# Nanobody mutations against ribosomal protein uL29

The target is the bacterial large ribosomal subunit protein uL29.

Target sequence: MDPKELRELSISELRDKHKEYKEELFNLRFQNAIGQLSNSGRIREVKKTIARILTIITEKEAGMERAEARR

Starting nanobody (VHH), numbered sequentially along the chain: QVQLVESGGGMVQPGGSLRLSCAASGFTVSDSTMSWVRRAPGKGPEWVSDIIRGTGKTYYADSVKGRFTISRDNAKNTLYLQMNSLKPEDTALYYCVKDDLGDPDEDDSWGQGTQVTVSS

A model of the two together, with the target as the first chain:
């Protein structure tokens, strides 16, 4: 459980993590809407983690596209 | 203010097709990562698909890959989910979600959902 492990993951692994966190976030959002969420700070934490994953994916994909273009 | 209105659901036989629409207002669809999430009776939410802001790159859950296609029409500010080869396990309430992950204080943005029922 190392927050910095995300940057060491491949794009494929990051997509898998993205899916897992998105499902947790939607569950947390639902729990919050019906008044059953006990840890509202978890939503903020998960949102930040997903945002970081998407940024890293975008950076890795932009680097791959630039390398493939070879211009 | 942000509004998302889902439509296009209905009853369909297995193997059938439906196209869901999500009309967005209060923001530009292409400036946000947009998602489809579904909730089957008695189950928690299941992520279905994303379309990434700007680039429009798409991702799908394994359970729908090859059968569903997410897209957007920037001129109409509308998100779509084309669903083909529908199965009974696709029966769910489908939500369009604005994914504002860069602002942790923003309220949840999803509509009331549109019901998809797949039964013979």
């Amino acid at each position: 459980m190392d927050p910095k492990e995300l940057r060491e993951l491949s794009i494929s692994e990051l997509r898998d993590k993205h899916k897992e966190y998105k499902e947790e976030l939607f569950n947390l959002r639902f729990q919050n809407a019906i008044g059953q969420l006990s840890n509202s700070g978890r939503i903020r934490e998960v949102k930040k983690t997903i945002a970081r994953i998407l940024t890293i994916i975008t950076e890795k994909e932009a680097g791959m596209e630039r390398a493939e273009a070879r211009r | 203010q942000v509004q998302l209105v889902e439509s296009g659901g209905g009853m369909v036989q297995p193997g059938g097709s439906l196209r869901l629409s999500c009309a967005a207002s209060g923001f530009t669809v292409s400036d946000s990562t947009m998602s489809w999430v579904r909730r089957a009776p008695g189950k928690g939410p299941e992520w279905v698909s994303d379309i990434i802001r700007g680039t429009g790159k798409t991702y799908y859950a394994d359970s729908v890959k090859g059968r569903f296609t997410i897209s957007r029409d920037n001129a109409k500010n509308t998100l779509y989910l084309q669903m083909n080869s529908l199965k009974p396990e696709d029966t769910a309430l489908y939500y369009c979600v604005k994914d504002d992950l860069g602002d942790p204080d923003e309220d949840d943005s999803w509509g009331q959902g549109t019901q998809v029922t797949v039964s013979s």

All structures and binding effects described here are computed predictions, and none is an experimental finding.

## D105→Y

The starting design is the incumbent, the best so far. What happens when its acidic CDR3 residue D105 becomes aromatic?

Result: Predicted affinity decreases with D105→Y. Neither the starting design nor the variant has a reliably modelled position on the target, so no particular contact can be blamed. D105 stays.

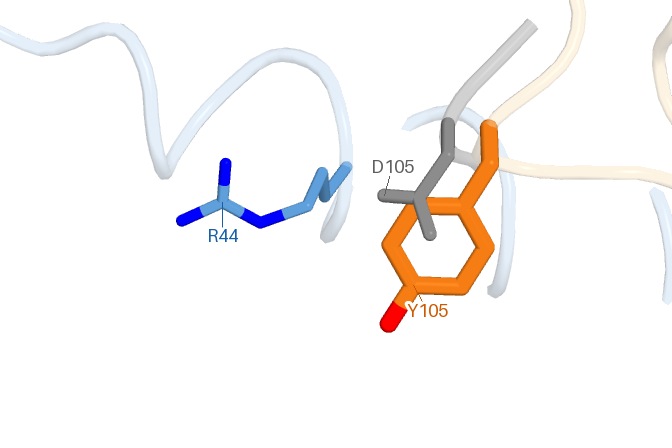
D105→Y near target R44, with the old side chain in gray, the new one in orange and the target in blue. Dashes in these pictures mark polar contacts in a single prediction; only those that persist from model to model count as bonds in the text.

## D108→Y

How does the same exchange fare at D108, further along CDR3?

Result: D108→Y leaves predicted affinity about the same. A large ring replaces a short acid, but the binding arrangement remains uncertain and the mutation is not kept.

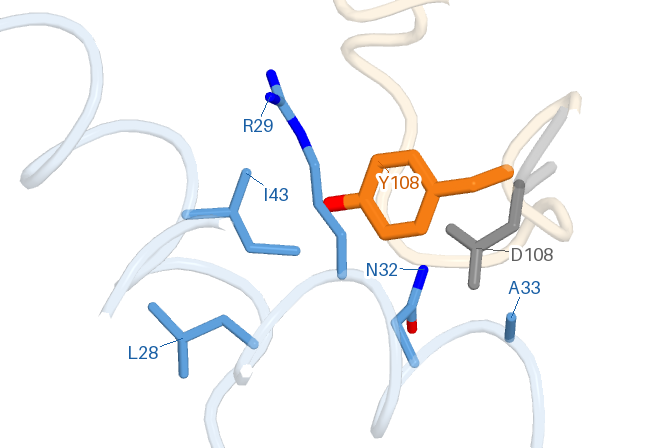
D108→Y with target L28, R29, N32, A33 and I43, the old binder overlaid on the new pose.

## Y59→R

What follows from trading the ring of CDR2 residue Y59 for a flexible, positively charged side chain?

Result: Y59→R decreases predicted affinity. With no dependable pose before or after, the contacts offer no explanation, and the starting design remains the incumbent.

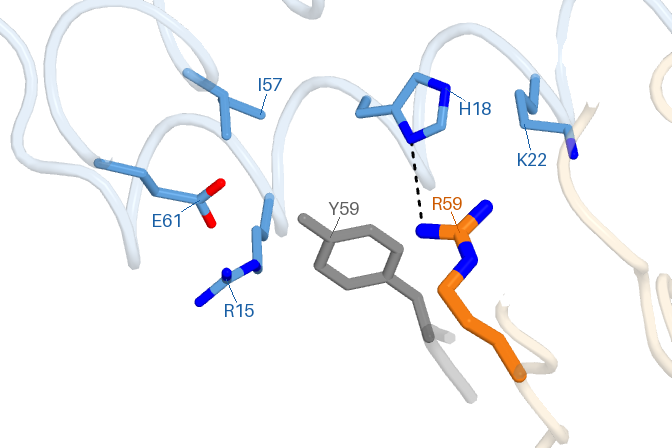
Y59→R among target R15, H18, K22, I57 and E61.

## D50→N/K57→P/L101→Q

This variant removes opposite charges from CDR2 and makes CDR3 position 101 polar. How does it compare?

Result: For D50→N/K57→P/L101→Q, predicted affinity decreases. The complex is still poorly defined, and the effects of lost charge, a constrained backbone and added polarity cannot be separated. All three mutations are dropped.

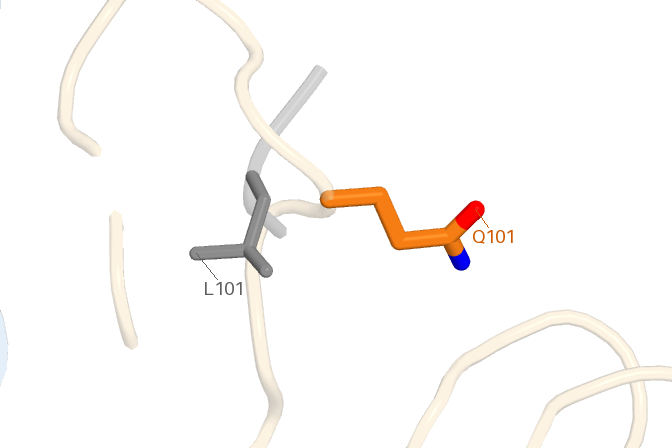
L101→Q, with the old binder superimposed on the new pose and no target residue close enough to show.

## D50→T/L101→Y/P104→N

What if the nanobody loses the acid at 50, gains an aromatic ring at 101 and gives up the rigid P104?

Result: D50→T/L101→Y/P104→N brings a decrease in predicted affinity. No trustworthy pose emerges to show which mutation matters, and the incumbent stands.

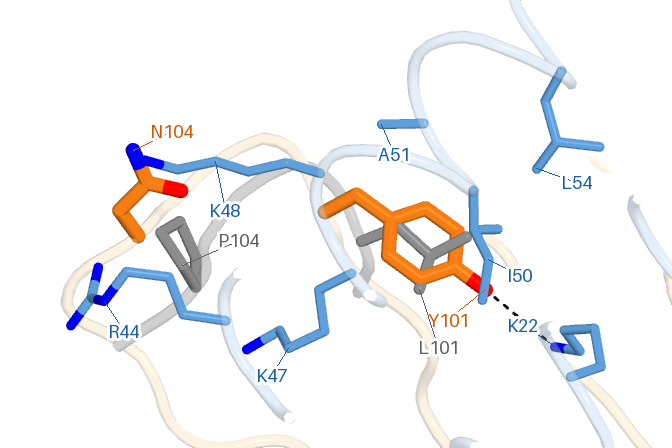
L101→Y and P104→N with target K22, R44, K47, K48, I50, A51 and L54.

## D103→P

Does restricting the CDR3 backbone at position 103 make a difference?

Result: Predicted affinity holds roughly steady with D103→P. Proline can stiffen a loop, but the nanobody's placement stays unresolved, and D103 is retained.

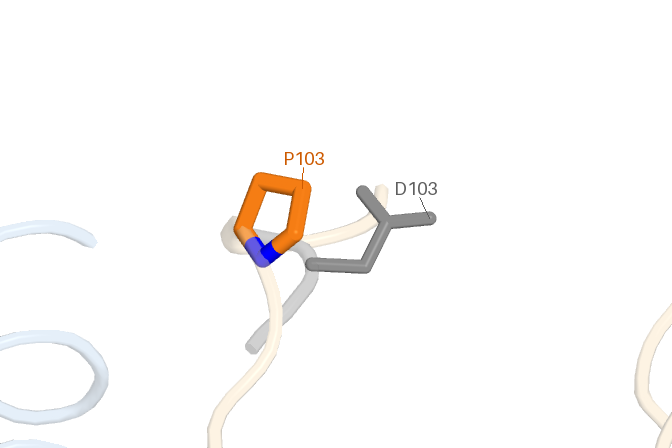
D103→P, with no target residue near enough to draw.

## L101→E

How does the design respond to a negative charge in place of its hydrophobic L101?

Result: With L101→E, predicted affinity decreases, so L101 stays. The position may prefer a nonpolar side chain, although there is no reliable pose to support that inference.

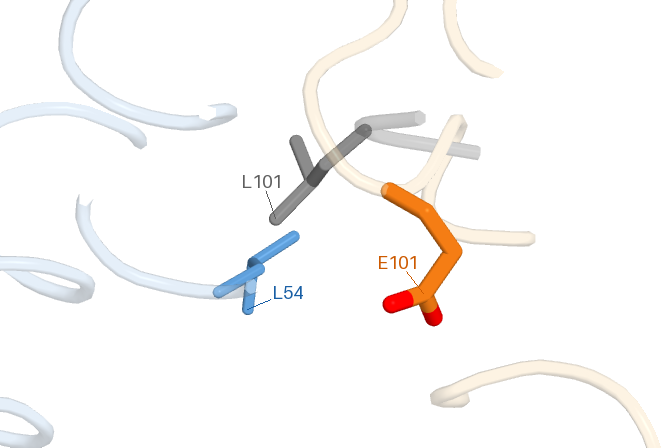
L101→E beside target L54, with the old binder laid over the new pose.

## R53→Q

What is the effect of making CDR2 residue R53 neutral while keeping it polar?

Result: R53→Q makes no appreciable difference to predicted affinity. The binding mode is unsettled with or without this charge, and the mutation is set aside.

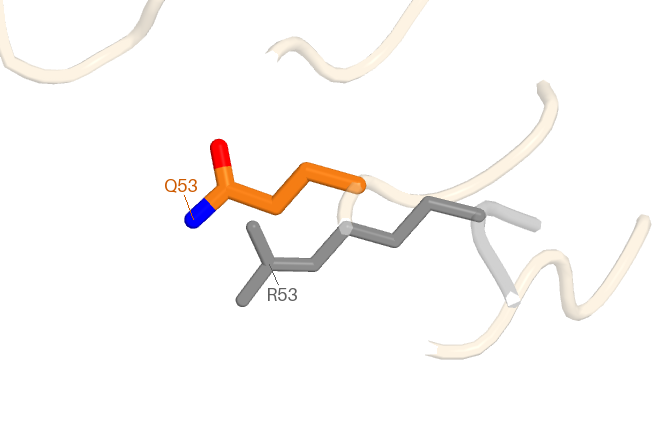
R53→Q, with no target residue in drawing range.

## S35→W/D99→E/L101→A

Here CDR1 gains bulk at 35, while CDR3 gets a longer acid at 99 and a smaller side chain at 101. What is the net effect?

Result: Predicted affinity decreases for S35→W/D99→E/L101→A. Without a credible pose, the loss cannot be traced to any one mutation. The starting design is still the incumbent.

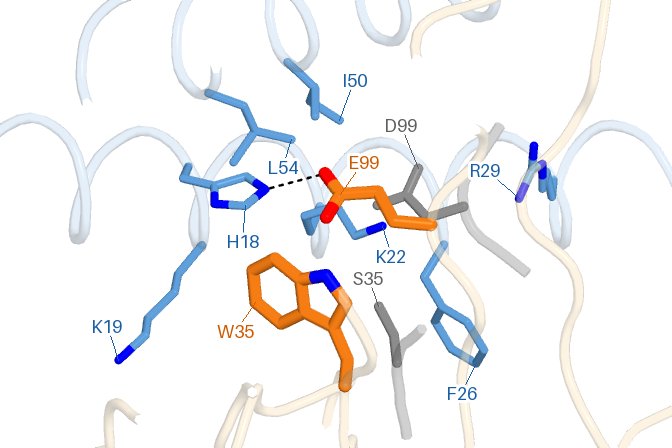
S35→W and D99→E with target H18, K19, K22, F26, R29, I50 and L54.

## D100→N/L101→I/D108→E

What comes of three conservative CDR3 mutations that neutralize one acid, shift a hydrophobic branch and lengthen another acid?

Result: D100→N/L101→I/D108→E greatly increases predicted affinity, and the nanobody now adopts a well-defined pose. Its N100 forms a backbone hydrogen bond with target K47, and I101 rests against target I50 and A51. Binder E108 lies along target R29 and forms a salt bridge with it.

The chemistry is complementary, with a nonpolar side chain on a nonpolar patch and an acid beside a base. That patch might also explain the losses in variants carrying Q, E, Y or A at 101, which could be too polar, too large or too small, though only E is tested alone. This variant cannot apportion credit among its mutations, and all three pass into the new incumbent.

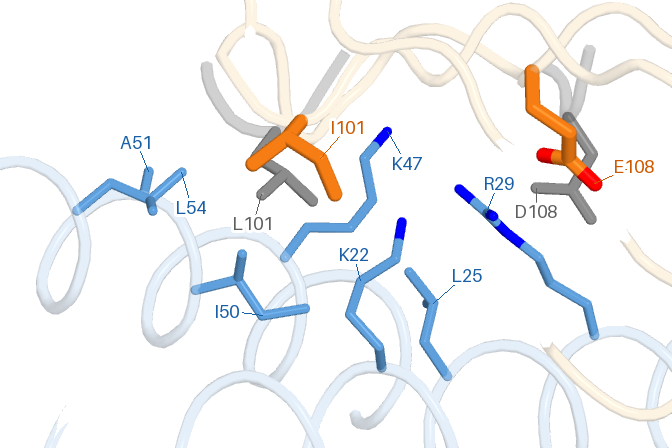
L101→I and D108→E with target K22, L25, R29, K47, I50, A51 and L54.

## S32→Y

How does the new incumbent respond when the small CDR1 residue S32 becomes aromatic?

Result: Predicted affinity increases with S32→Y. Neither side chain makes lasting contact with the target, so the contacts do not explain the gain. An indirect effect on loop shape is possible. Y32 is carried forward.

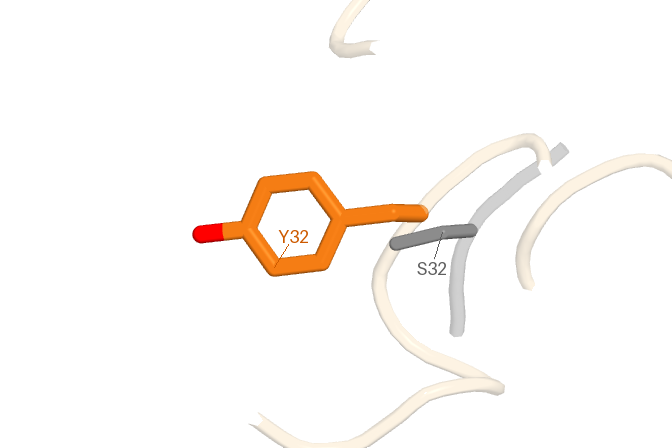
S32→Y, with no target residue close enough to appear.

## D99→E

What does lengthening the acid at CDR3 position 99 do on its own?

Result: D99→E leaves predicted affinity essentially unchanged. Binder D99 forms a salt bridge with target R29. E99 keeps it, reaches target K22 for another and touches target F26, while binder P104 gains a backbone hydrogen bond to target K47.

The added contacts bring no net benefit, perhaps because either acid already supplies the pairing that matters. The incumbent keeps D99.

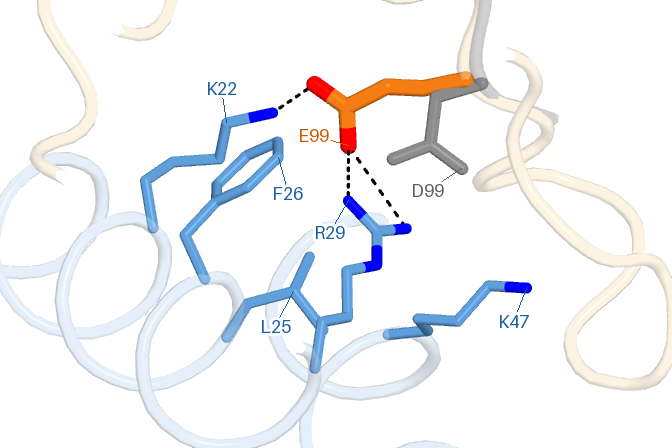
D99→E among target K22, L25, F26, R29 and K47.

## K57→Y

What happens when an aromatic ring replaces the positive charge at CDR2 position 57?

Result: K57→Y decreases predicted affinity. Binder K57 forms a salt bridge with target E61, whereas Y57 leans against target R15. Binder P104 again picks up a backbone hydrogen bond to target K47. These new contacts apparently fail to make up for the lost charge pair, and K57 stays.

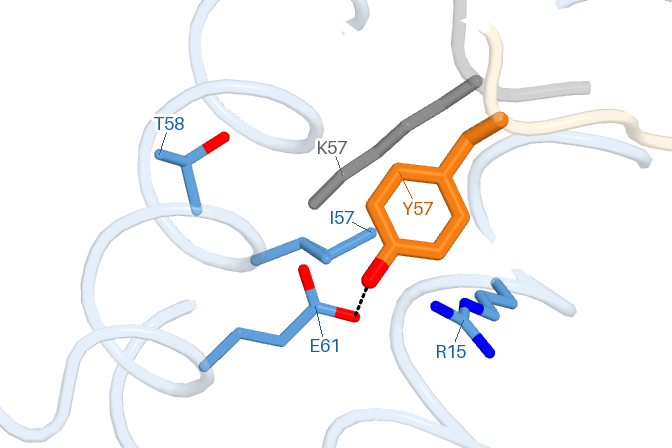
K57→Y with target R15, I57, T58 and E61.

## Y59→F

Does it matter if CDR2 residue Y59 loses its hydroxyl but keeps its ring?

Result: Predicted affinity increases sharply with Y59→F. Binder Y59 sits against target R15, H18 and L54, and F59 keeps those neighbours while adding target I57. Elsewhere, binder T58 gains a backbone hydrogen bond to target R15. Binder D50 loses its packing contact with target K22, and binder K65 no longer lies near the like charge of target K19.

A plausible reading is that a fully nonpolar ring fits better beside target L54 and I57, letting the surrounding interface adjust. F59 joins the incumbent.

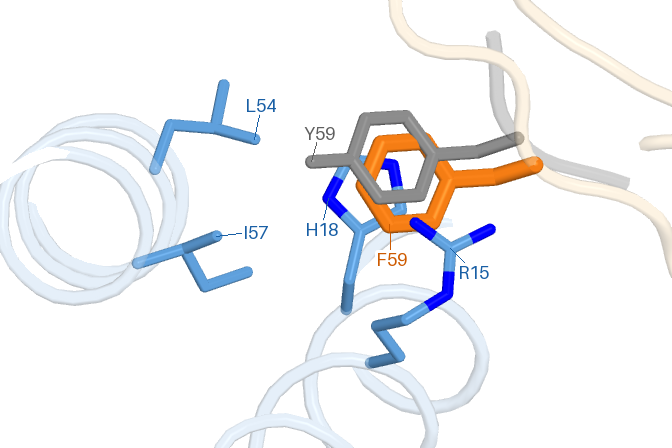
Y59→F with target R15, H18, L54 and I57.

## D99→F

How does the same nonpolar ring fare at CDR3 position 99?

Result: D99→F causes a large decrease in predicted affinity. The salt bridge from binder D99 to target R29 is gone, and the nanobody can no longer be placed with confidence. Since D and E perform alike here, the negative charge is probably important, although the ring's bulk may also interfere. The incumbent is unchanged.

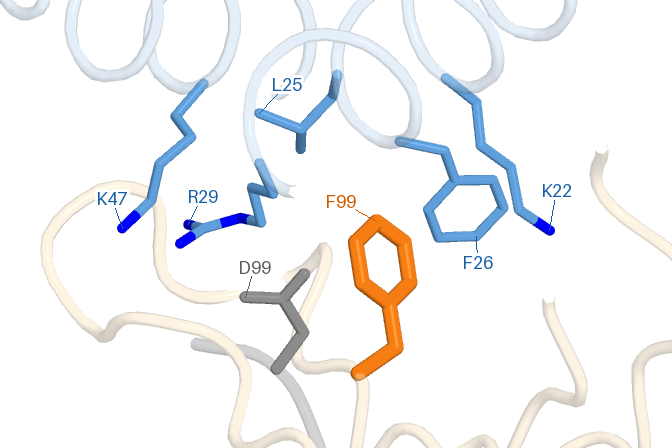
D99→F with target K22, L25, F26, R29 and K47.

## E108→D

What happens when CDR3 position 108 returns to its original, shorter acid?

Result: Predicted affinity decreases steeply with E108→D. Both acids contact target R29 and form a salt bridge with it. The variant even adds packing between binder D62 and target K19, and a salt bridge between binder D99 and target K22, so the contacts do not account for the loss.

The longer side chain may meet R29 with better geometry. Whatever the cause, this reversal isolates position 108 and shows that E108 matters to the incumbent, which keeps it.

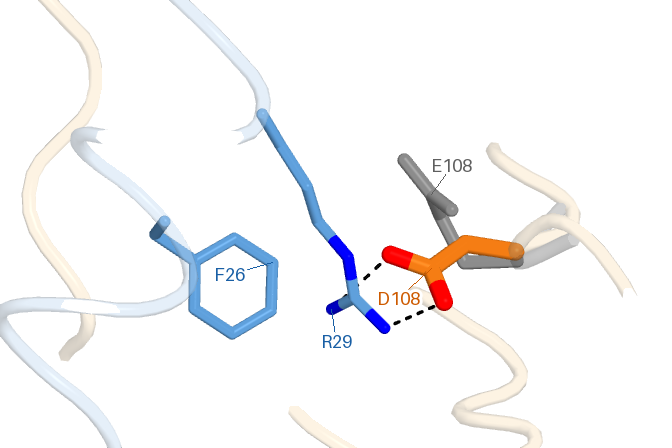
E108→D beside target F26 and R29.

## S32→Y/Y59→F/D100→N/L101→I/D108→E

The best design overall carries these five mutations. Its predicted affinity is far higher than that of the starting nanobody, and its interface with the target's helices is modelled with confidence.

Final sequence: QVQLVESGGGMVQPGGSLRLSCAASGFTVSDYTMSWVRRAPGKGPEWVSDIIRGTGKTFYADSVKGRFTISRDNAKNTLYLQMNSLKPEDTALYYCVKDNIGDPDEDESWGQGTQVTVSS

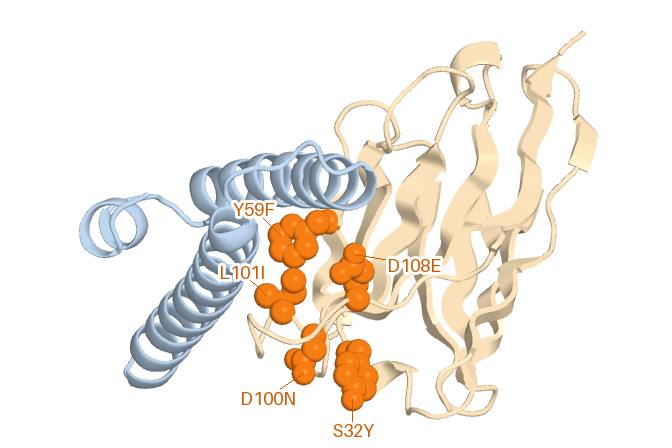
The whole final complex, with the target in pale blue, the binder in pale orange and the side chains that differ from the start as orange spheres.

## What uL29 wants from a binder

The predictions favor nonpolar side chains against the target's hydrophobic helix face. Binder I101 covers target I50 and A51, binder I52 meets target L54, and binder F59 spans target L54, I57, R15 and H18. The evidence is clearest at 59, where F far outperforms Y. In the final model, binder V37, W47, V97 and W110 also gather around target F26, while binder R39 and P45 meet target F30, though no variant tests these positions.

Around this packing, the predictions favor complementary charges. Target R29 pairs with acids at binder positions 99, where D or E serves, and 108, where E is strongly preferred to D. Target E61 pairs with binder K57. Binder D50, D62 and D105 form modelled salt bridges with target K22, K19 and R44 respectively, and CDR3 makes backbone hydrogen bonds with target K47. Binder Y32 is also favored, despite having no steady partner.

The mutations to avoid, by these predictions, are aromatic replacements for the salt-bridging binder residues K57, D99 and D105, a positive charge at 59, a negative charge at 101 and a shortened acid at 108. Extra contacts alone are a poor guide, since they can accompany unchanged or much lower predicted affinity.